Side-chain swaps in a minibinder against phosphoribosyl-ATP pyrophosphatase

The target is phosphoribosyl-ATP pyrophosphatase from Azoarcus sp.

Target sequence: MIDIEVLHRVAATLAERKKADPDSSYVSSLYAKGTDAICKKVAEEAAETIMAAKDKDMLHIVWEVTDLWFHSMVLLSHFGLSVDDVLAEFRRREGVSGIDEKKSRKN

Starting minibinder sequence: PPRSLVLLLLEAAEALESGAPDAEAIVESLRRELSADFGVTPAEFERMLREARARIRATGGDLEKDFARR

The predicted pose of the binder on its target:
């Protein structure tokens, strides 16, 4: 069984690459190029995900979604955030349903 | 619960790469699981297995190598 801890290890690596020489790794070069370059990769991987889905290519769907998540994590890290911020928001939404929220407040 | 598509393909690919004596039986068992759980046809299995093996060989465990744009 695969657990979520792999995302934490990837996030830790991404954080380490912020301090590295831009020529030392792909990720370090993305940080040096900045927000526009990182956002371009996010858009490219989203488009590739769409194409894989249209082709019904299950293996490439997994690969392109993985690439999309990876570059989204680079974007988060670039702004001092991490996958934990996304997971915390998912957990908040999981614990607050529309029915429960209406019942507990906001009338 | 169904195992993941990627895990099944990786197990099949590793069985072939390792030269395990029972690799063919392992691969066939995994093919059947992929067919049952994901509707993967024999032709799709052959293609996916080939691509997974090629990806494993190309990346060698380097985290960033797989994510770099060609």
């Amino acid at each position: 069984m695969i657990d979520i801890e792999v995302l934490h290890r990837v996030a830790a690596t991404l954080a380490e690459r912020k301090k590295a020489d831009p020529d030392s790794s792909y990720v370090s070069s993305l940080y040096a190029k900045g927000t526009d370059a990182i956002c371009k990769k996010v858009a490219e991987e989203a488009a590739e995900t769409i194409m894989a889905a249209k082709d019904k290519d299950m293996l490439h769907i997994v690969w392109e979604v993985t690439d999309l998540w990876f570059h989204s994590m680079v974007l988060l890290s670039h702004f001092g955030l991490s996958v934990d911020d996304v997971l915390a928001e998912f957990r908040r939404r999981e614990g607050v349903s529309g029915i429960d929220e209406k019942k507990s407040r906001k009338n | 619960p169904p195992r993941s598509l990627v895990l099944l393909l990786l197990e099949a690919a590793e069985a072939l790469e390792s030269g395990a004596p029972d690799a063919e039986a392992i691969v066939e068992s995994l093919r059947r699981e992929l067919s049952a759980d994901f509707g993967v046809t024999p032709a799709e299995f052959e293609r996916m297995l080939r691509e997974a093996r090629a990806r494993i060989r190309a990346t060698g465990g380097d985290l960033e190598k797989d994510f770099a744009r060609r």

All structures here are predicted, and every effect on binding is judged from those computed complexes rather than measured.

The first variant carries F38H in the binder's second helix, and its predicted effect is negative. F38 only grazes target M58, yet with histidine there the binder has no reliable placement. So light a contact does not explain the result well. The starting design remains the current lead.

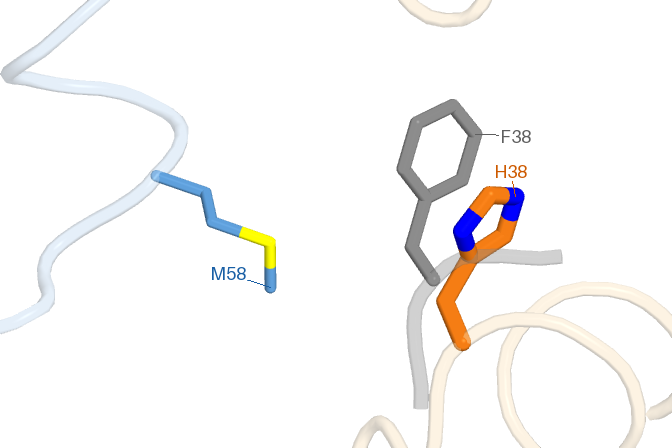
F38H near target M58, with the variant laid onto the earlier pose, the old side chain in gray, the new one in orange and the target residue in blue. Each close-up shows one of several predicted models, with close polar atoms joined by dashes; the description keeps to bonds found in a majority of the models.

M48Y, in the third helix, has a positive predicted effect and becomes part of the current lead. The methionine rests against target M58 and L59. Tyrosine keeps the L59 contact and forms a hydrogen bond to the backbone of M58. Its advantage may come from pairing a ring that covers nonpolar surface with a hydroxyl that engages the main chain.

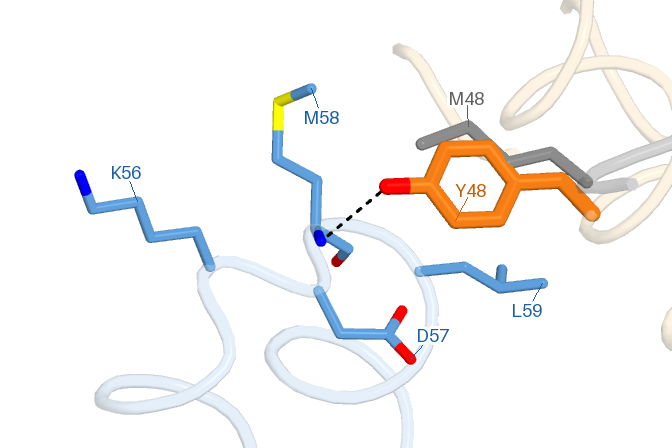
M48Y beside target K56, D57, M58 and L59.

For F67D, in the fourth helix, the predicted effect is negative. Phenylalanine lies against target T66, D67 and F70, whereas aspartate gives up these contacts and brings its negative charge close to target E45. Nearby, binder E64 trades packing on target R17 for Y26, and binder A68 loses touch with Y26. Charge repulsion at a partly nonpolar site is a likely cost.

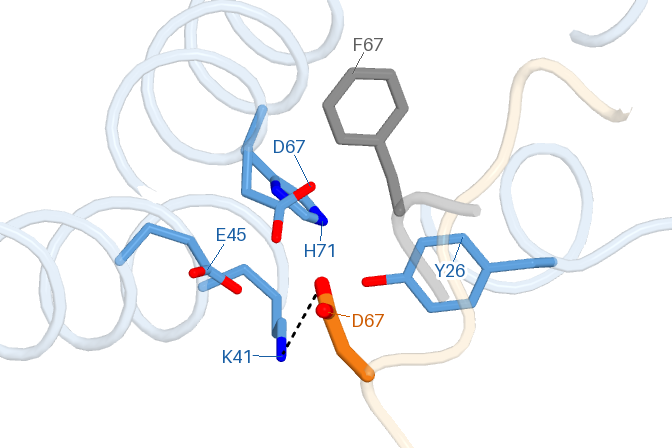
F67D among target Y26, K41, E45, D67 and H71, with the old binder laid onto the new pose.

The first-helix swap L9R has a strongly negative predicted effect. L9 sits against target L59, and the arginine variant yields no dependable model of the complex. A charged group is probably hard to accommodate where two leucines meet.

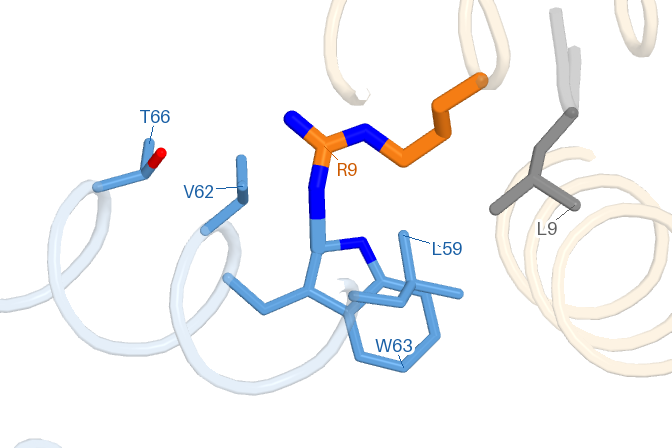
L9R with target L59, V62, W63 and T66.

With A68M, in the fourth helix, the predicted effect is neutral, and alanine stays. A68 touches target Y26, while the longer methionine finds no lasting partner. Binder E64 also loses its hydrogen bonds to the backbone of target Y26 and V27 and its packing on V27. The contacts do not explain why these losses are tolerated.

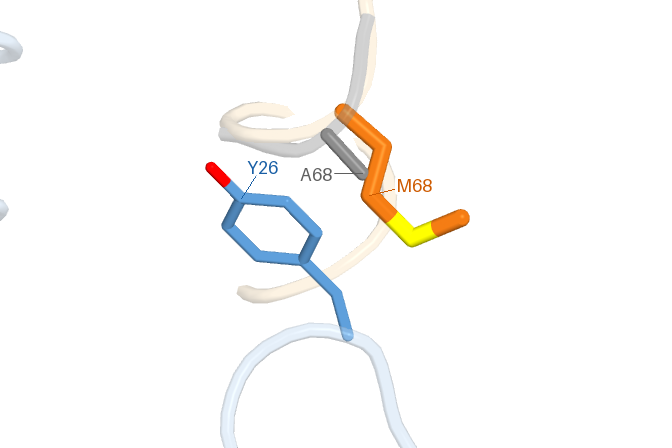
A68M next to target Y26.

E51K, in the third helix, comes out negative in the prediction. Locally the swap looks attractive: glutamate sits near the like charge of target D57, whereas lysine forms a salt bridge with it and still leans on target W63. However, binder R47 loses its own bridge to D57, and binder E64 loses hydrogen bonds to target S25 and the Y26 backbone. The new ion pair appears merely to displace an existing one.

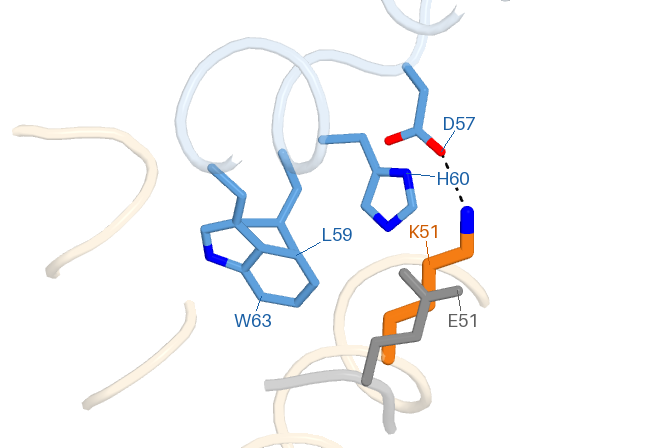
E51K with target D57, L59, H60 and W63.

At the same position, E51P has a strongly negative predicted effect. The glutamate that rests on target W63 is gone, and the binder can no longer be placed with confidence. Proline lacks the backbone amide hydrogen that a helix relies on, so it may distort the segment carrying binder R47, Y48 and R55.

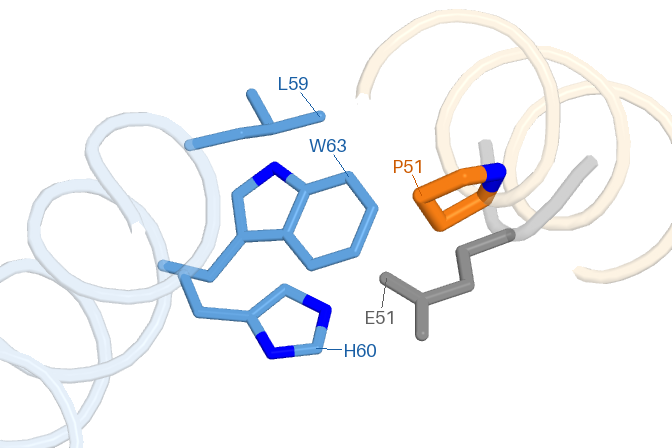
E51P with target L59, H60 and W63.

One turn along that helix, the predicted effect of R55L is strongly negative. R55 lies against target W63, and no trustworthy arrangement emerges with leucine. Arginine offers an indole ring a long chain and a flat, positively charged end, which a short, branched hydrocarbon may be unable to replace.

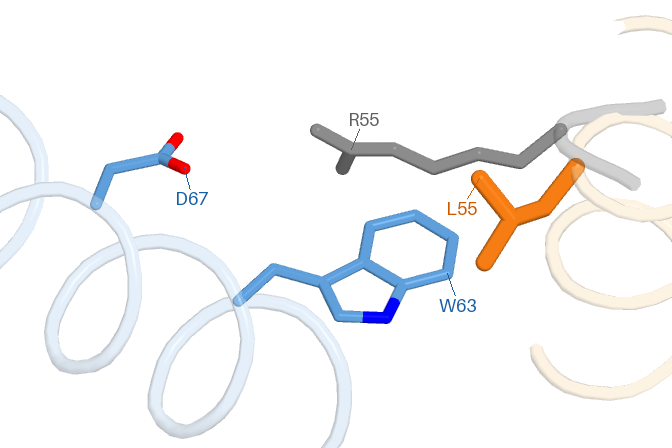
R55L near target W63 and D67, with the variant laid onto the earlier pose.

V6M, in the first helix, gives a positive predicted effect and joins Y48 in the current lead. Valine reaches only target V62, while methionine spans both V62 and L59. The longer, flexible side chain plausibly covers this nonpolar patch more fully. Elsewhere, binder E51 is no longer close to the like charge of target D57, which may also help, and binder E64 stops packing against target R17.

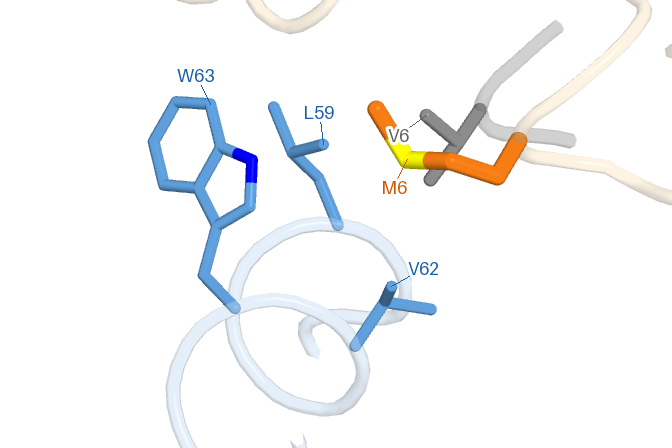
V6M beside target L59, V62 and W63.

The variant with F38S has a negative predicted effect. Serine does make contact with target M58, which phenylalanine only brushes, but binder L9 loses its contact with target L59. Since both histidine and serine fare worse here, F38 may serve as nonpolar support that holds other binder side chains in position.

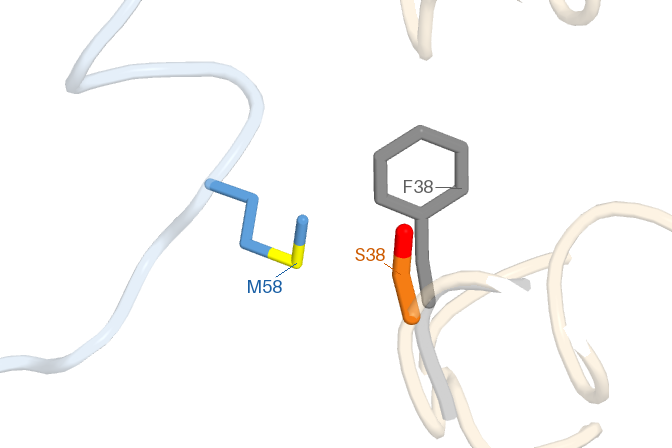
F38S next to target M58.

For Y48R, the predicted effect is strongly negative. Tyrosine supplies a hydrogen bond to the backbone of target M58 and packing against L59; with arginine, the binder's placement becomes uncertain. Arginine can also donate hydrogen bonds, but its charge probably suits this patch less well than either tyrosine or methionine does.

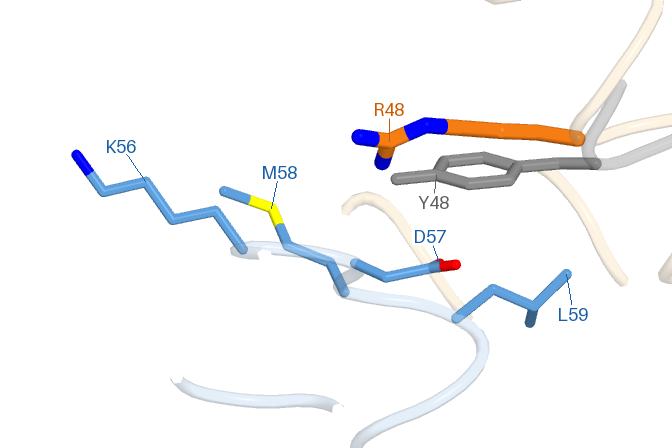
Y48R beside target K56, D57, M58 and L59.

A positive predicted effect follows from L5F, in the first helix, and the swap is carried forward. In the design it is made from, L5 touches only target M58. Phenylalanine covers both M58 and L59, and binder F38 now settles against M58 too. The broader side chain seems to consolidate the hydrophobic cluster around these two target residues.

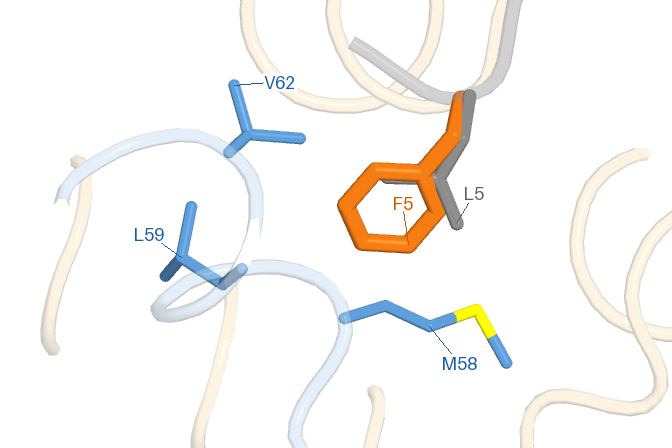
L5F with target M58, L59 and V62.

F67A has a positive predicted effect and enters the current lead. Phenylalanine at this stage contacts target Y26, T66, D67 and F70. Alanine keeps only the two aromatic partners, Y26 and F70, while binder L63 gains a contact with target V10. Removing bulk may let the fourth helix sit more comfortably. Aspartate is also smaller than phenylalanine but fares worse, which suggests that the site wants a side chain both small and uncharged.

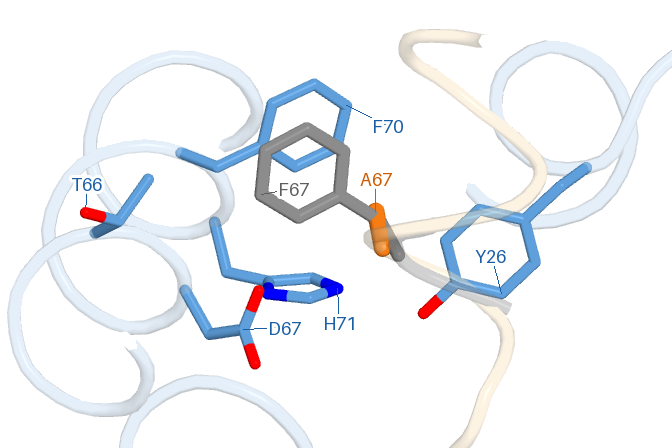
F67A among target Y26, T66, D67, F70 and H71.

S4P, in the loop before the first helix, is neutral in its predicted effect and is not kept. Neither residue has a consistent contact with the target. Binder R70 loses its salt bridges to target E45 and E64 at no evident cost, suggesting that they contribute little.

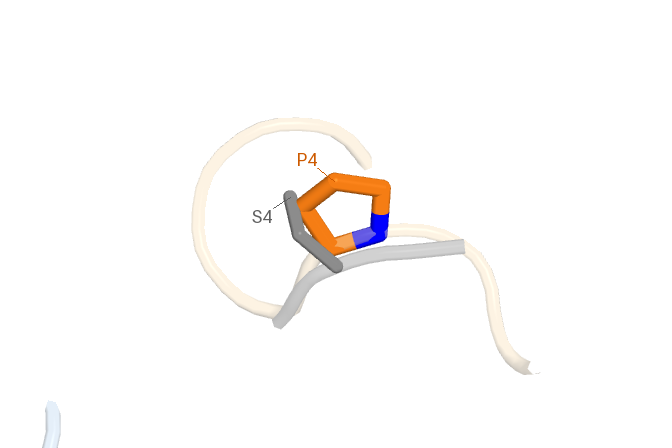
S4P, with no target residue near enough to be drawn.

The predicted effect of L9Y is strongly negative. Leucine's contact with target L59 disappears, tyrosine makes no stable one in its place, and binder E51 again lies near the like charge of target D57. Together with L9R, this points to a position that fits leucine and has little tolerance for larger, more polar side chains.

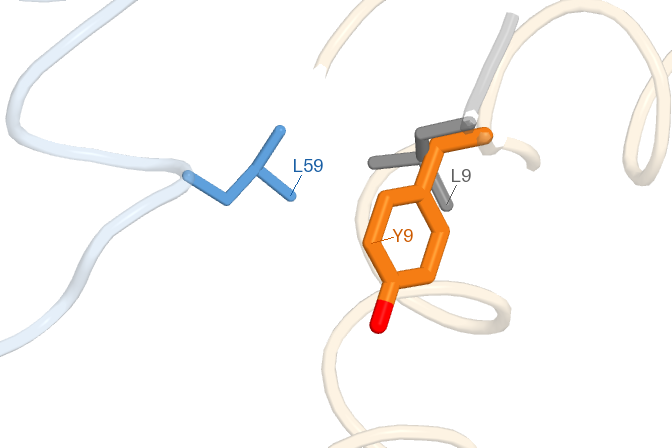
L9Y next to target L59.

L30N, in the second helix, has a neutral predicted effect, leaving the current lead as it is. Neither leucine nor asparagine steadily engages the target. The bridges from binder R70 to target E45 and E64 are again lost without an apparent penalty.

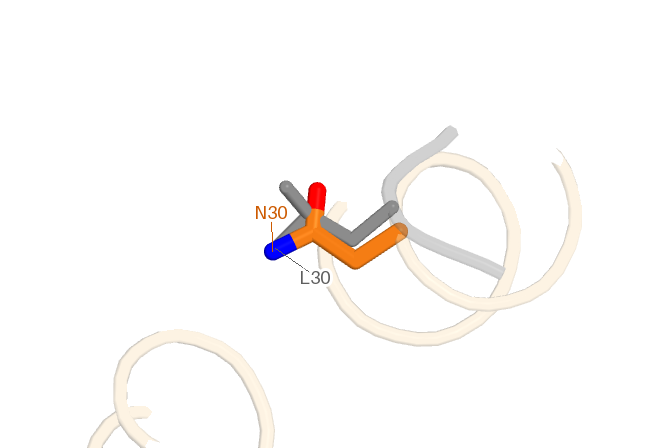
L30N, with no target residue within drawing range.

With D66H, in the fourth helix, the predicted effect is negative. Aspartate and histidine both only skim target D67, so the contacts offer no explanation.

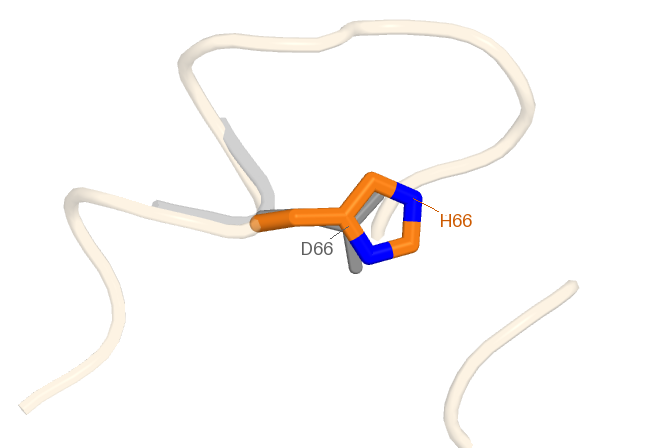
D66H, with no target residue close enough to show.

E64W, in the same helix, has a negative predicted effect. The binder's glutamate forms a salt bridge with target R17, hydrogen-bonds to S25 and to the backbone of Y26 and V27, and rests against V27. Tryptophan replaces this network with packing on target T13, L14, V27 and F70. Binder L63 also loses target T13, and binder R70 loses its bridges to target E45 and E64. The added nonpolar contact apparently cannot make up for a carboxylate that is well matched to an arginine and to the free backbone amides at the start of a target helix.

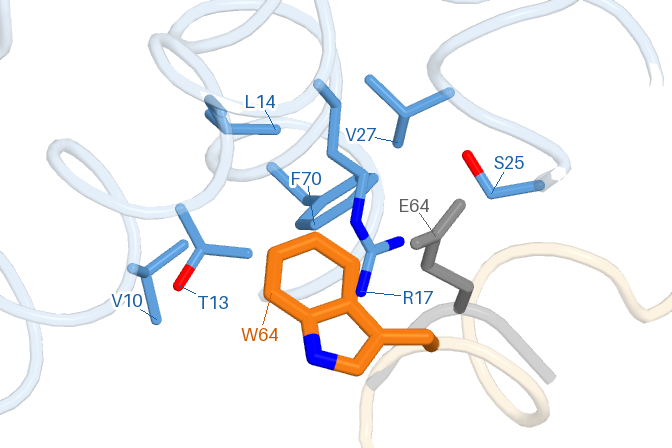
Binder swap E64W among target V10, T13, L14, R17, S25, V27 and F70.

The best design of the series combines L5F, V6M, M48Y and F67A. Relative to the start, their joint predicted effect is strongly positive, and the interface is modelled with confidence.

Final sequence: PPRSFMLLLLEAAEALESGAPDAEAIVESLRRELSADFGVTPAEFERYLREARARIRATGGDLEKDAARR

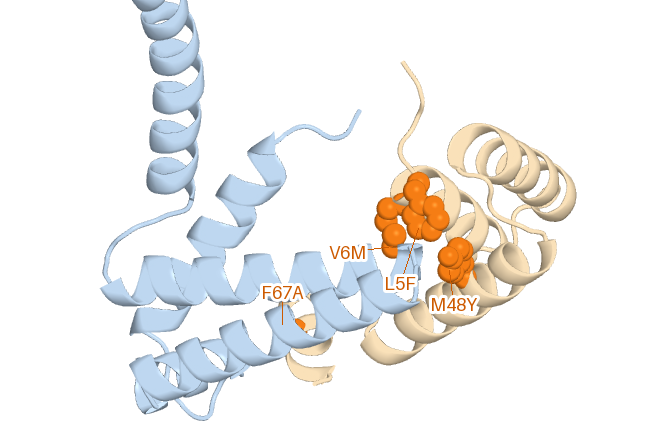
The whole final complex, with the target in pale blue, the binder in pale orange and the side chains that differ from the start as orange spheres.

The predictions favor a binder that covers the target's M58, L59 and V62 with well-fitted, largely nonpolar side chains: phenylalanine at binder position 5, methionine at 6, leucine at 9 and, at 48, a tyrosine that also hydrogen-bonds to the target backbone. Binder F38 is preferred to the polar replacements tried. Arginine at 9 or 48 and tyrosine at 9 are best avoided, so added size alone is not enough.

Along the third helix, the favored binder keeps R47 paired with target D57, and both E51 and R55 against target W63, with E51 also hydrogen-bonded to target H60 in the final model. The predictions disfavor lysine or proline at 51 and leucine at 55.

On the fourth helix, they favor glutamate at binder position 64 for the polar site formed by target R17, S25 and the backbone of Y26 and V27. Around it, binder L63 lies against target V10, T13 and F70, and small nonpolar residues suffice at 67 and 68 to meet target Y26. Tryptophan at 64, histidine at 66 and a negative charge at 67 are all predicted to weaken binding.